# A nanobody against a bacterial DUF6883 domain-containing protein

Target sequence: MRLPHAERASVDIRKLRDYALNPAHARGRHKARVFESALGLTQADAQELQTALLTAARLYDAVLGEADEHGQRFVIEFEMERKSKRAIIRSGWIIRKGENFARLASCYIVD

Starting nanobody sequence: QVQLQESGGGLVQAGGSLRLSCAASGNTFGKYPMGWYRQAPGKEREFVAAISSNGRTSYADSVKGRFTISRDNAKNTVYLQMNSLKPEDTAVYYCASAASGYWGQGTQVTVSS

Here is the predicted structure of the unmutated complex.
């Protein structure tokens, strides 16, 4: 299915720069290491990853995920190519209760 | 690596039309979705339109019915046909690939009242 209201999808760049691409973050450092080894993405590349996530959210089919007290979740997997390397990124999205757009909740490289 | 070159911008009066082009390099152009973003002075870049490898399209609400995205895989080119232009469409327009978030220099569109 298409992500609902995908043109309004939101990616907080701090989730990328300060967490998913941050090798010093206690919970995110393993993701950051894999982003660097698989695609050469580092904190300096957060805007590049943000644009790729937003473009993918508008164009790829989403898989309906769980719903709970926080909202409805969706998963989008897409391929990214960078510096002659290719990898699949899994991105998790949530439409919070009372909102009409998806926010990026997570992203990481899948094996 | 995908290289993107935008063209076709210019000055146009409100109600007018422009067609933007984005030439892409590389033999994998047809594999990835492509899109257009824009950035007005003092604002964040925003989504405009996107087209999948199979030709499925998506548009921002503000441009639906006025803009049309298309692609020609034989020419490795993405187009944005912009009709019924409004002053609020004034921005630098950037082509993007879903394979990566590379940005070129963009092409300026200025819509005068």
């Amino acid at each position: 299915m298409r992500l609902p209201h995908a043109e309004r999808a939101s990616v907080d760049i701090r989730k990328l720069r300060d967490y998913a691409l941050n090798p010093a973050h206690a919970r995110g450092r393993h993701k950051a290491r894999v982003f660097e080894s698989a695609l050469g993405l580092t904190q300096a590349d957060a805007q590049e990853l943000q644009t790729a996530l937003l473009t993918a959210a508008r164009l790829y089919d989403a898989v309906l995920g769980e719903a709970d007290e926080h909202g409805q979740r969706f998963v989008i997997e897409f391929e990214m190519e960078r510096k002659s390397k290719r990898a699949i990124i899994r991105s998790g999205w949530i439409i919070r209760k009372g909102e009409n757009f998806a926010r990026l909740a997570s992203c990481y490289i899948v094996d | 690596q995908v290289q993107l070159q935008e063209s076709g911008g210019g000055l146009v009066q409100a109600g007018g039309s422009l067609r933007l082009s984005c030439a892409a390099s590389g033999n994998t152009f047809g594999k990835y979705p492509m899109g257009w973003y824009r950035q007005a002075p003092g604002k964040e870049r925003e989504f405009v339109a996107a087209i999948s490898s199979n030709g499925r399209t998506s548009y921002a609400d503000s441009v639906k019915g006025r803009f049309t995205i298309s692609r020609d895989n034989a020419k490795n080119t993405v187009y944005l046909q912009m009709n019924s232009l409004k002053p609020e469409d004034t921005a630098v327009y950037y082509c993007a690939s879903a394979a990566s978030g590379y940005w070129g220099q963009g092409t300026q569109v200025t819509v005068s009242s």

The site spanned a helical face of the target, including Thr51, Thr55, Arg58 and Leu59, the adjoining loop residues Tyr60 and Asp61, and strand residues Phe78 to Arg82 and Arg86. Residues are numbered sequentially along each chain, without an antibody numbering scheme. All structures and binding effects described here came from computation and were not measured in a laboratory. Each design altered the nanobody and was compared with the baseline, the best design up to that point.

## CDR1 and the charged strand residues

The change p.Lys31Leu was predicted to impair binding. In CDR1, Lys31 had formed a salt bridge with target Glu79 while lying near the like-charged target Arg86. Leucine could not supply that bridge, and the complex could no longer be modelled reliably.

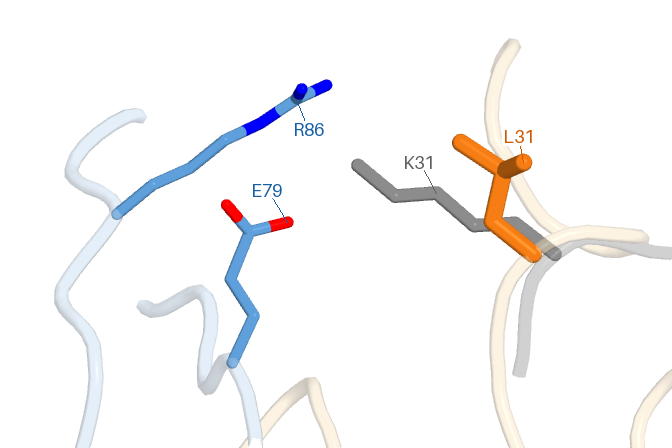
The change p.Lys31Leu beside target Glu79 and Arg86, with the old side chain gray, the new one orange and target residues blue. Here and below, any dashes link polar atoms that lie close in one sampled model; the discussion ignores those that don't recur across predictions.

With p.Lys31His, predicted affinity decreased. Again no dependable binding arrangement emerged. Histidine is shorter than lysine and mostly uncharged, so it was probably a poor partner for target Glu79.

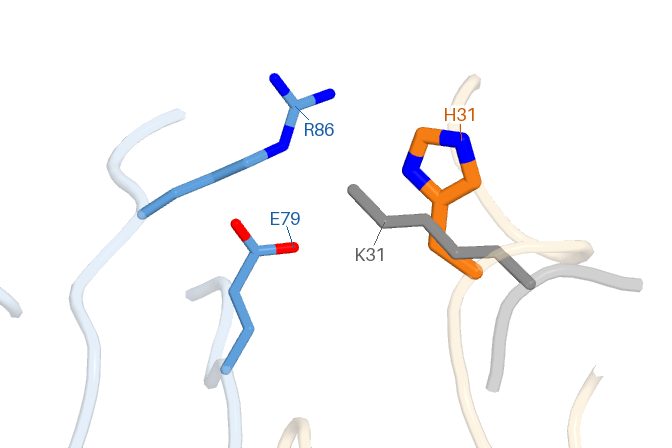
The change p.Lys31His with target Glu79 and Arg86.

Together, p.Lys31Arg and p.Ser58Ala had a large positive predicted effect and became the baseline. Arg31 bridged to target Glu81 and lay against target Arg86 despite their shared charge. In CDR2, Ala58 rested on target Arg58, which serine had only grazed.

The nanobody also shifted. Its Tyr32 met target Glu81, its Pro33 met target Thr55, and its Arg56 hydrogen-bonded to the backbone of target Leu59, while its Tyr102 and Trp103 left target Glu48 and Thr51. Neither change could be credited alone.

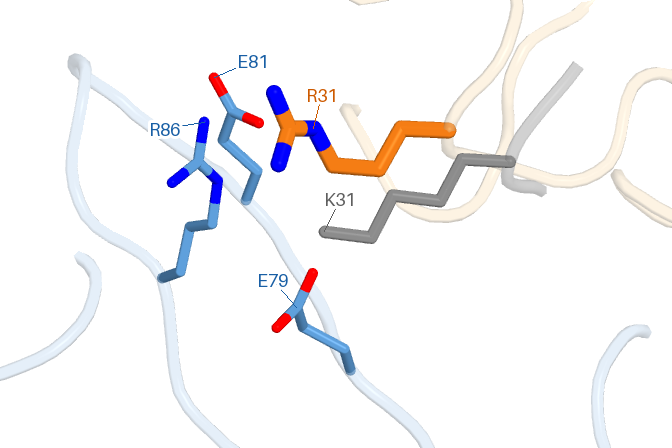
The change p.Lys31Arg with target Glu79, Glu81 and Arg86.

## CDR2 and the CDR1 aromatic ring

The change p.Tyr59Arg was predicted to improve binding and was carried forward. Both side chains at this CDR2 position only brushed target Glu7. Long-range electrostatic attraction may have helped, but the contacts did not explain the gain.

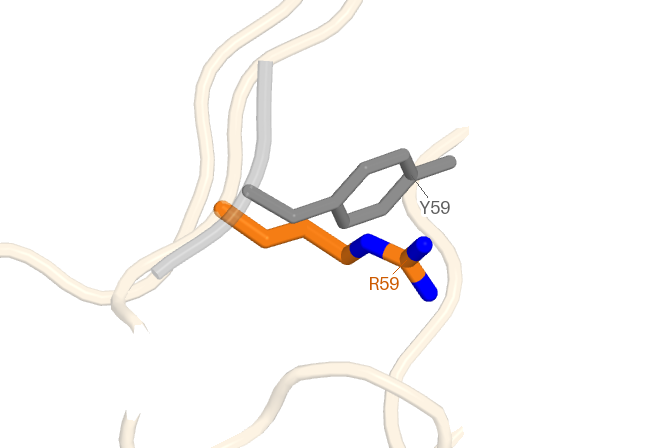
The change p.Tyr59Arg, with no target residue near enough to be drawn.

Predicted affinity was essentially unchanged by p.Tyr32Phe, so the baseline stayed. Phenylalanine lost the tyrosine's hydrogen bonds to target Glu79 and Glu81 but still lay against both. Nanobody Arg31, which bridged to target Glu79 in this baseline, gained a bridge to Glu81. The hydroxyl thus seemed dispensable, perhaps because the arginine compensated.

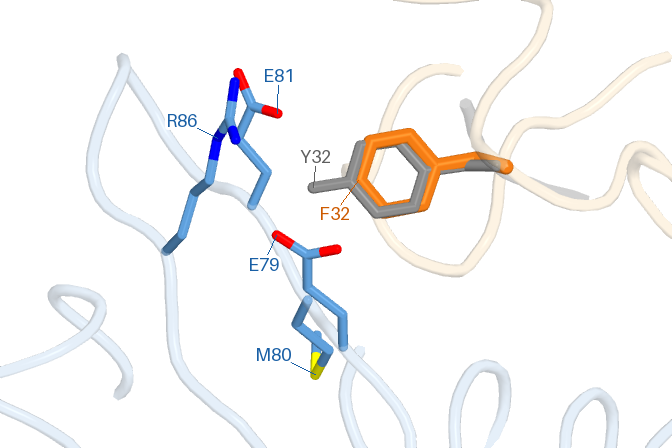
The change p.Tyr32Phe with target Glu79, Met80, Glu81 and Arg86.

For p.Ser52Phe, the predicted effect was strongly negative. The small CDR2 serine had fitted against target Leu59, whereas the variant gave no trustworthy model of the complex. There was probably too little room for a ring.

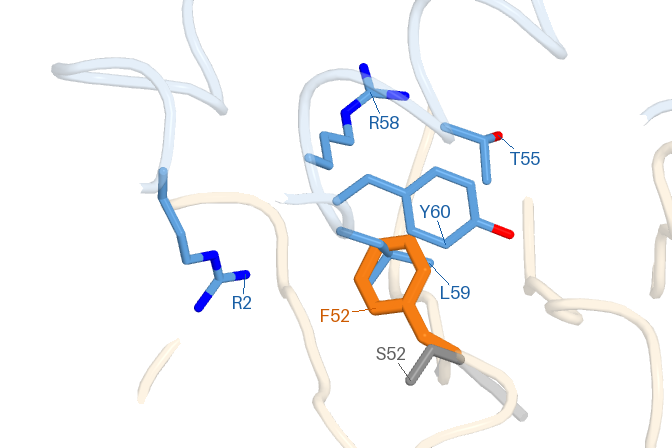
The change p.Ser52Phe, overlaid on the earlier design's pose, with target Thr55, Arg58, Leu59 and Tyr60.

Combining p.Tyr32His, p.Ser52Gly and p.Ala98Tyr sharply decreased predicted affinity. The original residues had touched the target at Glu79 and Glu81, at Leu59, and at Thr51, respectively. With all three loops altered and the binding arrangement uncertain, the loss could not be assigned to one change.

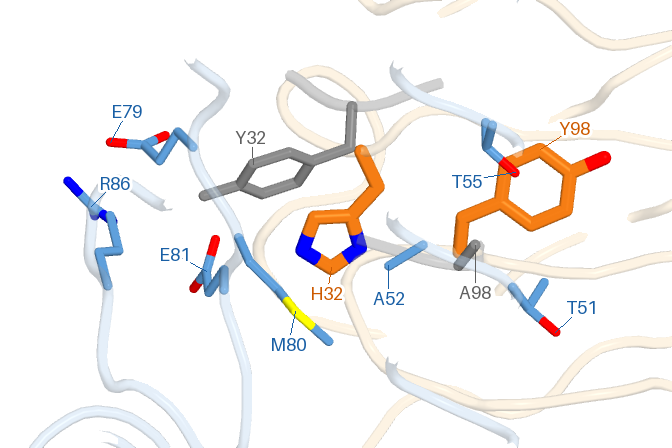
The changes p.Ala98Tyr and p.Tyr32His with target Thr51, Thr55, Glu79 and Glu81.

The change p.Ser52Pro was predicted to impair binding severely. Proline still touched target Leu59, but nanobody Arg56 lost its hydrogen bond to that residue's backbone, and the backbone of nanobody Thr57 lost one to target Arg2. Serine apparently supported a loop shape that proline disturbed.

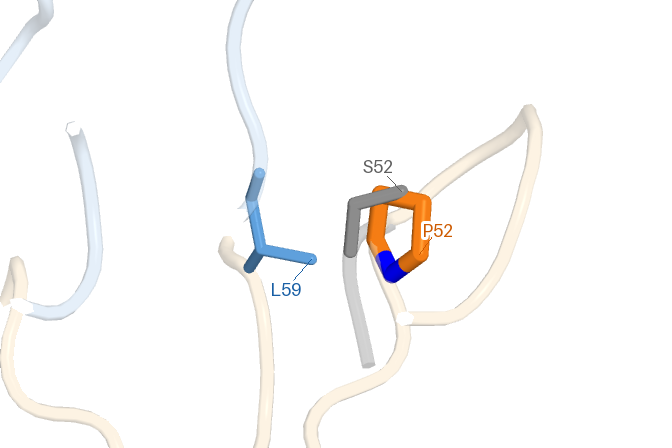
The change p.Ser52Pro with target Leu59.

## CDR1 and CDR3 between helix and strand

A design carrying p.Tyr32Thr, p.Ala99Arg and p.Gly101Leu had a large negative predicted effect. It removed the ring that lay on target Glu79 and Glu81. It also enlarged two CDR3 residues: Ala99, which paired backbone to backbone with target Glu81, and Gly101, at the edge of target Glu48. No reliable complex remained to distinguish these effects.

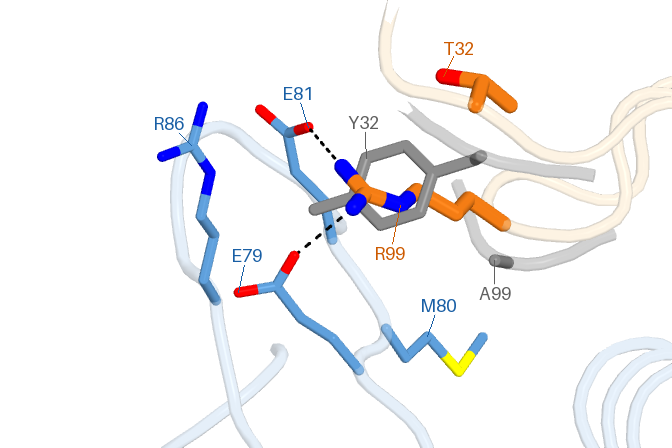
The changes p.Ala99Arg and p.Tyr32Thr with target Glu79, Met80, Glu81 and Arg86.

Predicted affinity fell steeply with p.Arg31Ile and p.Ala99Trp. Isoleucine gave up the salt bridge to target Glu79 and only skimmed Glu81. Tryptophan reached a hydrophobic patch at target Ala52, Phe78 and Met80, but the backbone pairing with Glu81 disappeared. Nanobody Tyr32 also lost its hydrogen bond to target Glu81, and nanobody Tyr37 and Ala98 left target Thr51. The lost charge, the added bulk or both could have been responsible.

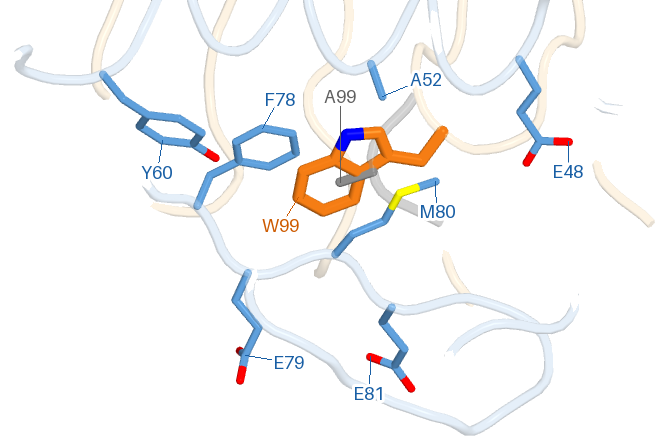
The change p.Ala99Trp with target Ala52, Phe78, Met80 and Glu81.

On its own, p.Ser100Gly was predicted to impair binding greatly. The serine had made only marginal contact with target Glu81 and Arg82, yet without it the nanobody could not be placed with confidence. Glycine may have loosened CDR3 beside the backbone pairing at position 99.

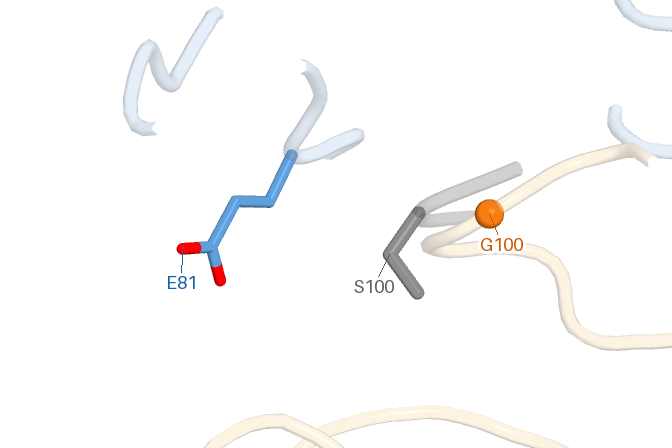
The change p.Ser100Gly with target Glu81.

The predicted effect of p.Pro33Ser was also strongly negative. The CDR1 proline had nestled against target Thr55, Leu59 and Tyr60, whereas serine scarcely reached the latter two. An added salt bridge from nanobody Arg31 to target Glu81 evidently did not replace this largely nonpolar fit.

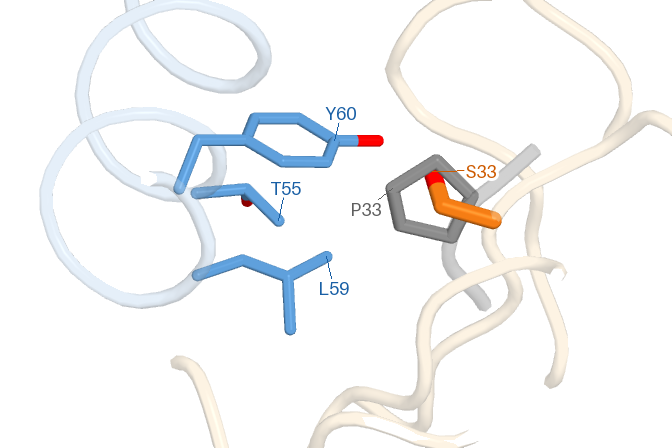
The change p.Pro33Ser with target Thr55, Leu59 and Tyr60.

With p.Ala98Pro, predicted affinity increased, and the design became the baseline. Alanine had touched target Thr51; proline covered both Thr51 and Thr55, one helical turn apart. Its ring probably added nonpolar contact and may also have stiffened CDR3.

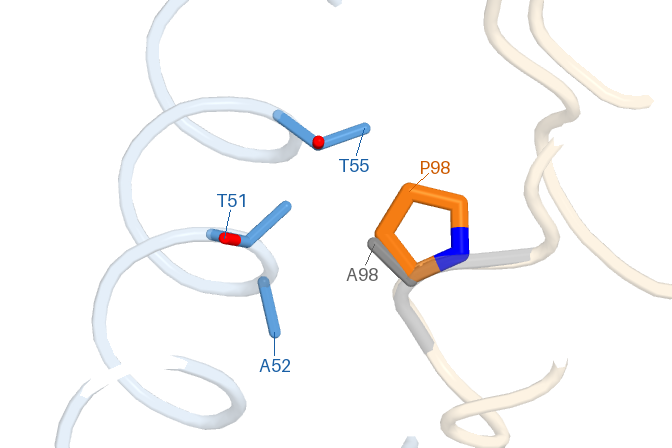
The change p.Ala98Pro with target Thr51, Ala52 and Thr55.

## The rim and the hydrophobic patch

The predicted effect of p.Thr28Ser was neutral, and the change was not kept. Serine in CDR1 formed a hydrogen bond with target Glu81, which threonine had hardly reached. Such a peripheral bond may gain little over bonding to water.

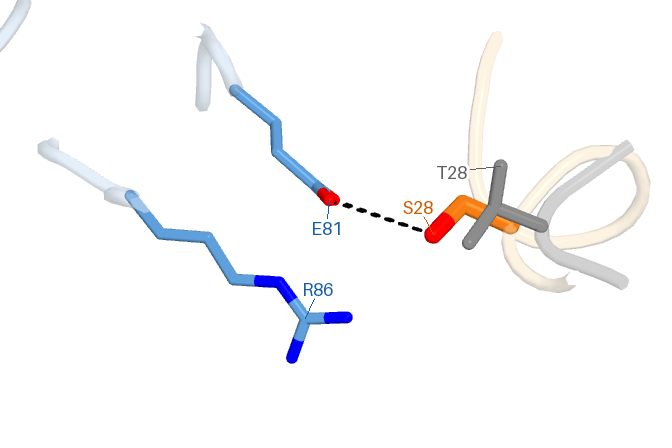
The change p.Thr28Ser with target Glu81 and Arg86.

The combination of p.Arg31Glu, p.Ala99Tyr and p.Gly101Ala was predicted to impair binding substantially. Glu31 bridged to target Arg86 but faced the like charge of target Glu79. Tyr99 kept the backbone pairing, lay against target Ala52, Thr55, Tyr60, Phe78 and Met80, and hydrogen-bonded to the backbone of target Ala52 and Ala56. Ala101 touched target Glu48, while nanobody Pro98 left target Thr51. The charge reversal was a plausible cause, given the earlier losses at position 31, but it was not tested alone.

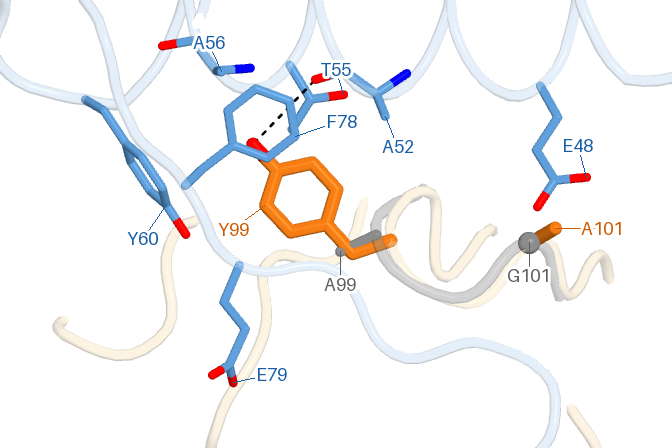
The changes p.Ala99Tyr and p.Gly101Ala with target Glu48, Ala52, Thr55, Tyr60 and Phe78.

Pairing p.Tyr32Glu with p.Ala99Lys caused a large decrease in predicted affinity. Glu32 replaced the ring's contacts with a negative charge near target Glu81. Lys99 hydrogen-bonded to the backbone of target Glu79, but the pairing with Glu81 was lost. Nanobody Arg31 separated from target Glu79 and Arg86, and nanobody Pro33 from target Leu59. Both new charges appeared poorly suited to their surroundings.

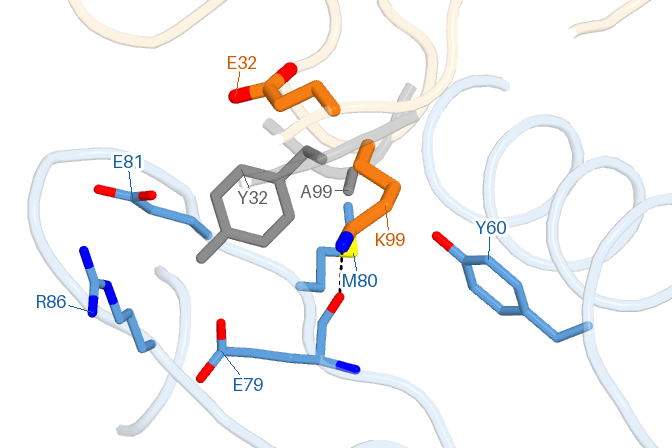
The changes p.Ala99Lys and p.Tyr32Glu with target Tyr60, Glu79, Met80 and Glu81.

The change p.Ala50Ser left predicted affinity about the same, and the baseline was retained. Either small CDR2 side chain rested against target Leu59, so the added hydroxyl seemed tolerated without being useful.

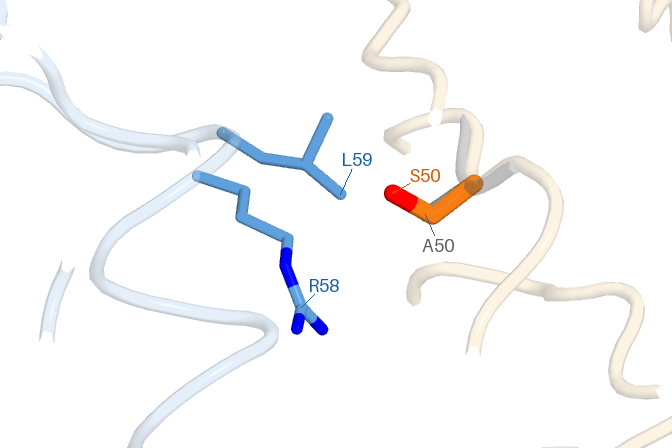
The change p.Ala50Ser with target Arg58 and Leu59.

Together, p.Arg59Tyr, p.Ala99Phe and p.Ser100Asn were predicted to improve binding and were kept. Phe99 preserved the backbone pairing with target Glu81 while filling the patch formed by target Ala52, Thr55, Ala56, Tyr60, Phe78 and Met80. Asn100 hydrogen-bonded to the backbone of target Glu81, which serine had only approached. The restored Tyr59 traded a slight contact with target Glu7 for no lasting one.

The contacts pointed to CDR3 as the source of the gain, although no change was isolated. Unlike the earlier designs with a ring at position 99, this one retained nanobody Arg31.

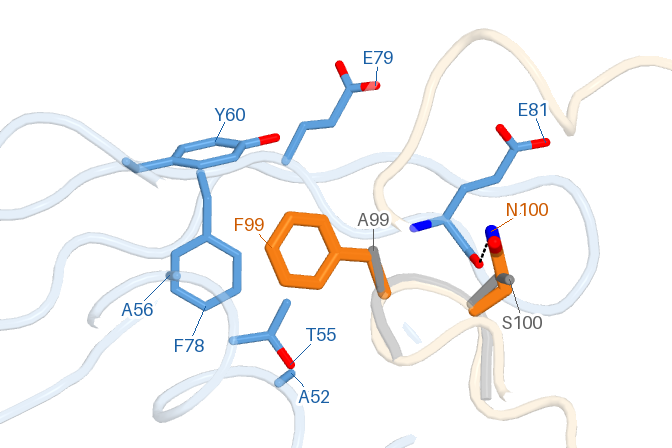
The changes p.Ala99Phe and p.Ser100Asn with target Ala52, Thr55, Tyr60, Phe78 and Glu81.

## The whole interface

That design was the best overall, with a confidently modelled interface and far higher predicted affinity than the starting nanobody. It differed from the start by p.Lys31Arg, p.Ser58Ala, p.Ala98Pro, p.Ala99Phe and p.Ser100Asn.

Final nanobody sequence: QVQLQESGGGLVQAGGSLRLSCAASGNTFGRYPMGWYRQAPGKEREFVAAISSNGRTAYADSVKGRFTISRDNAKNTVYLQMNSLKPEDTAVYYCASPFNGYWGQGTQVTVSS

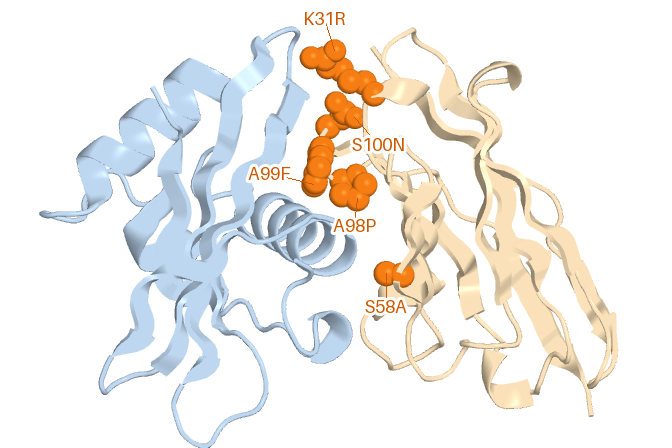
The whole final complex, with the target pale blue, the nanobody pale orange and side chains differing from the start as orange spheres.

Facing target Glu79 and Glu81, the predictions favored a long, positively charged side chain at nanobody position 31 and tyrosine or phenylalanine at 32. Along the target helix, they favored prolines at nanobody positions 33 and 98, serine at 52 and small residues at 50 and 58, with nanobody Arg56 reaching target Leu59 and Asp61. In CDR3, the preferred combination placed phenylalanine at 99 in the hydrophobic patch and asparagine at 100, both hydrogen-bonded to the backbone of target Glu81.

The predictions disfavored removing the positive charge at nanobody position 31, replacing Pro33 with serine, placing a bulky residue or proline at 52, and placing glycine at 100. Charged residues at 32 or 99 appeared only in designs with poorer predicted binding, though always alongside other changes. Filling the hydrophobic patch was favorable only in the design that also preserved the CDR1 salt bridge to target Glu79.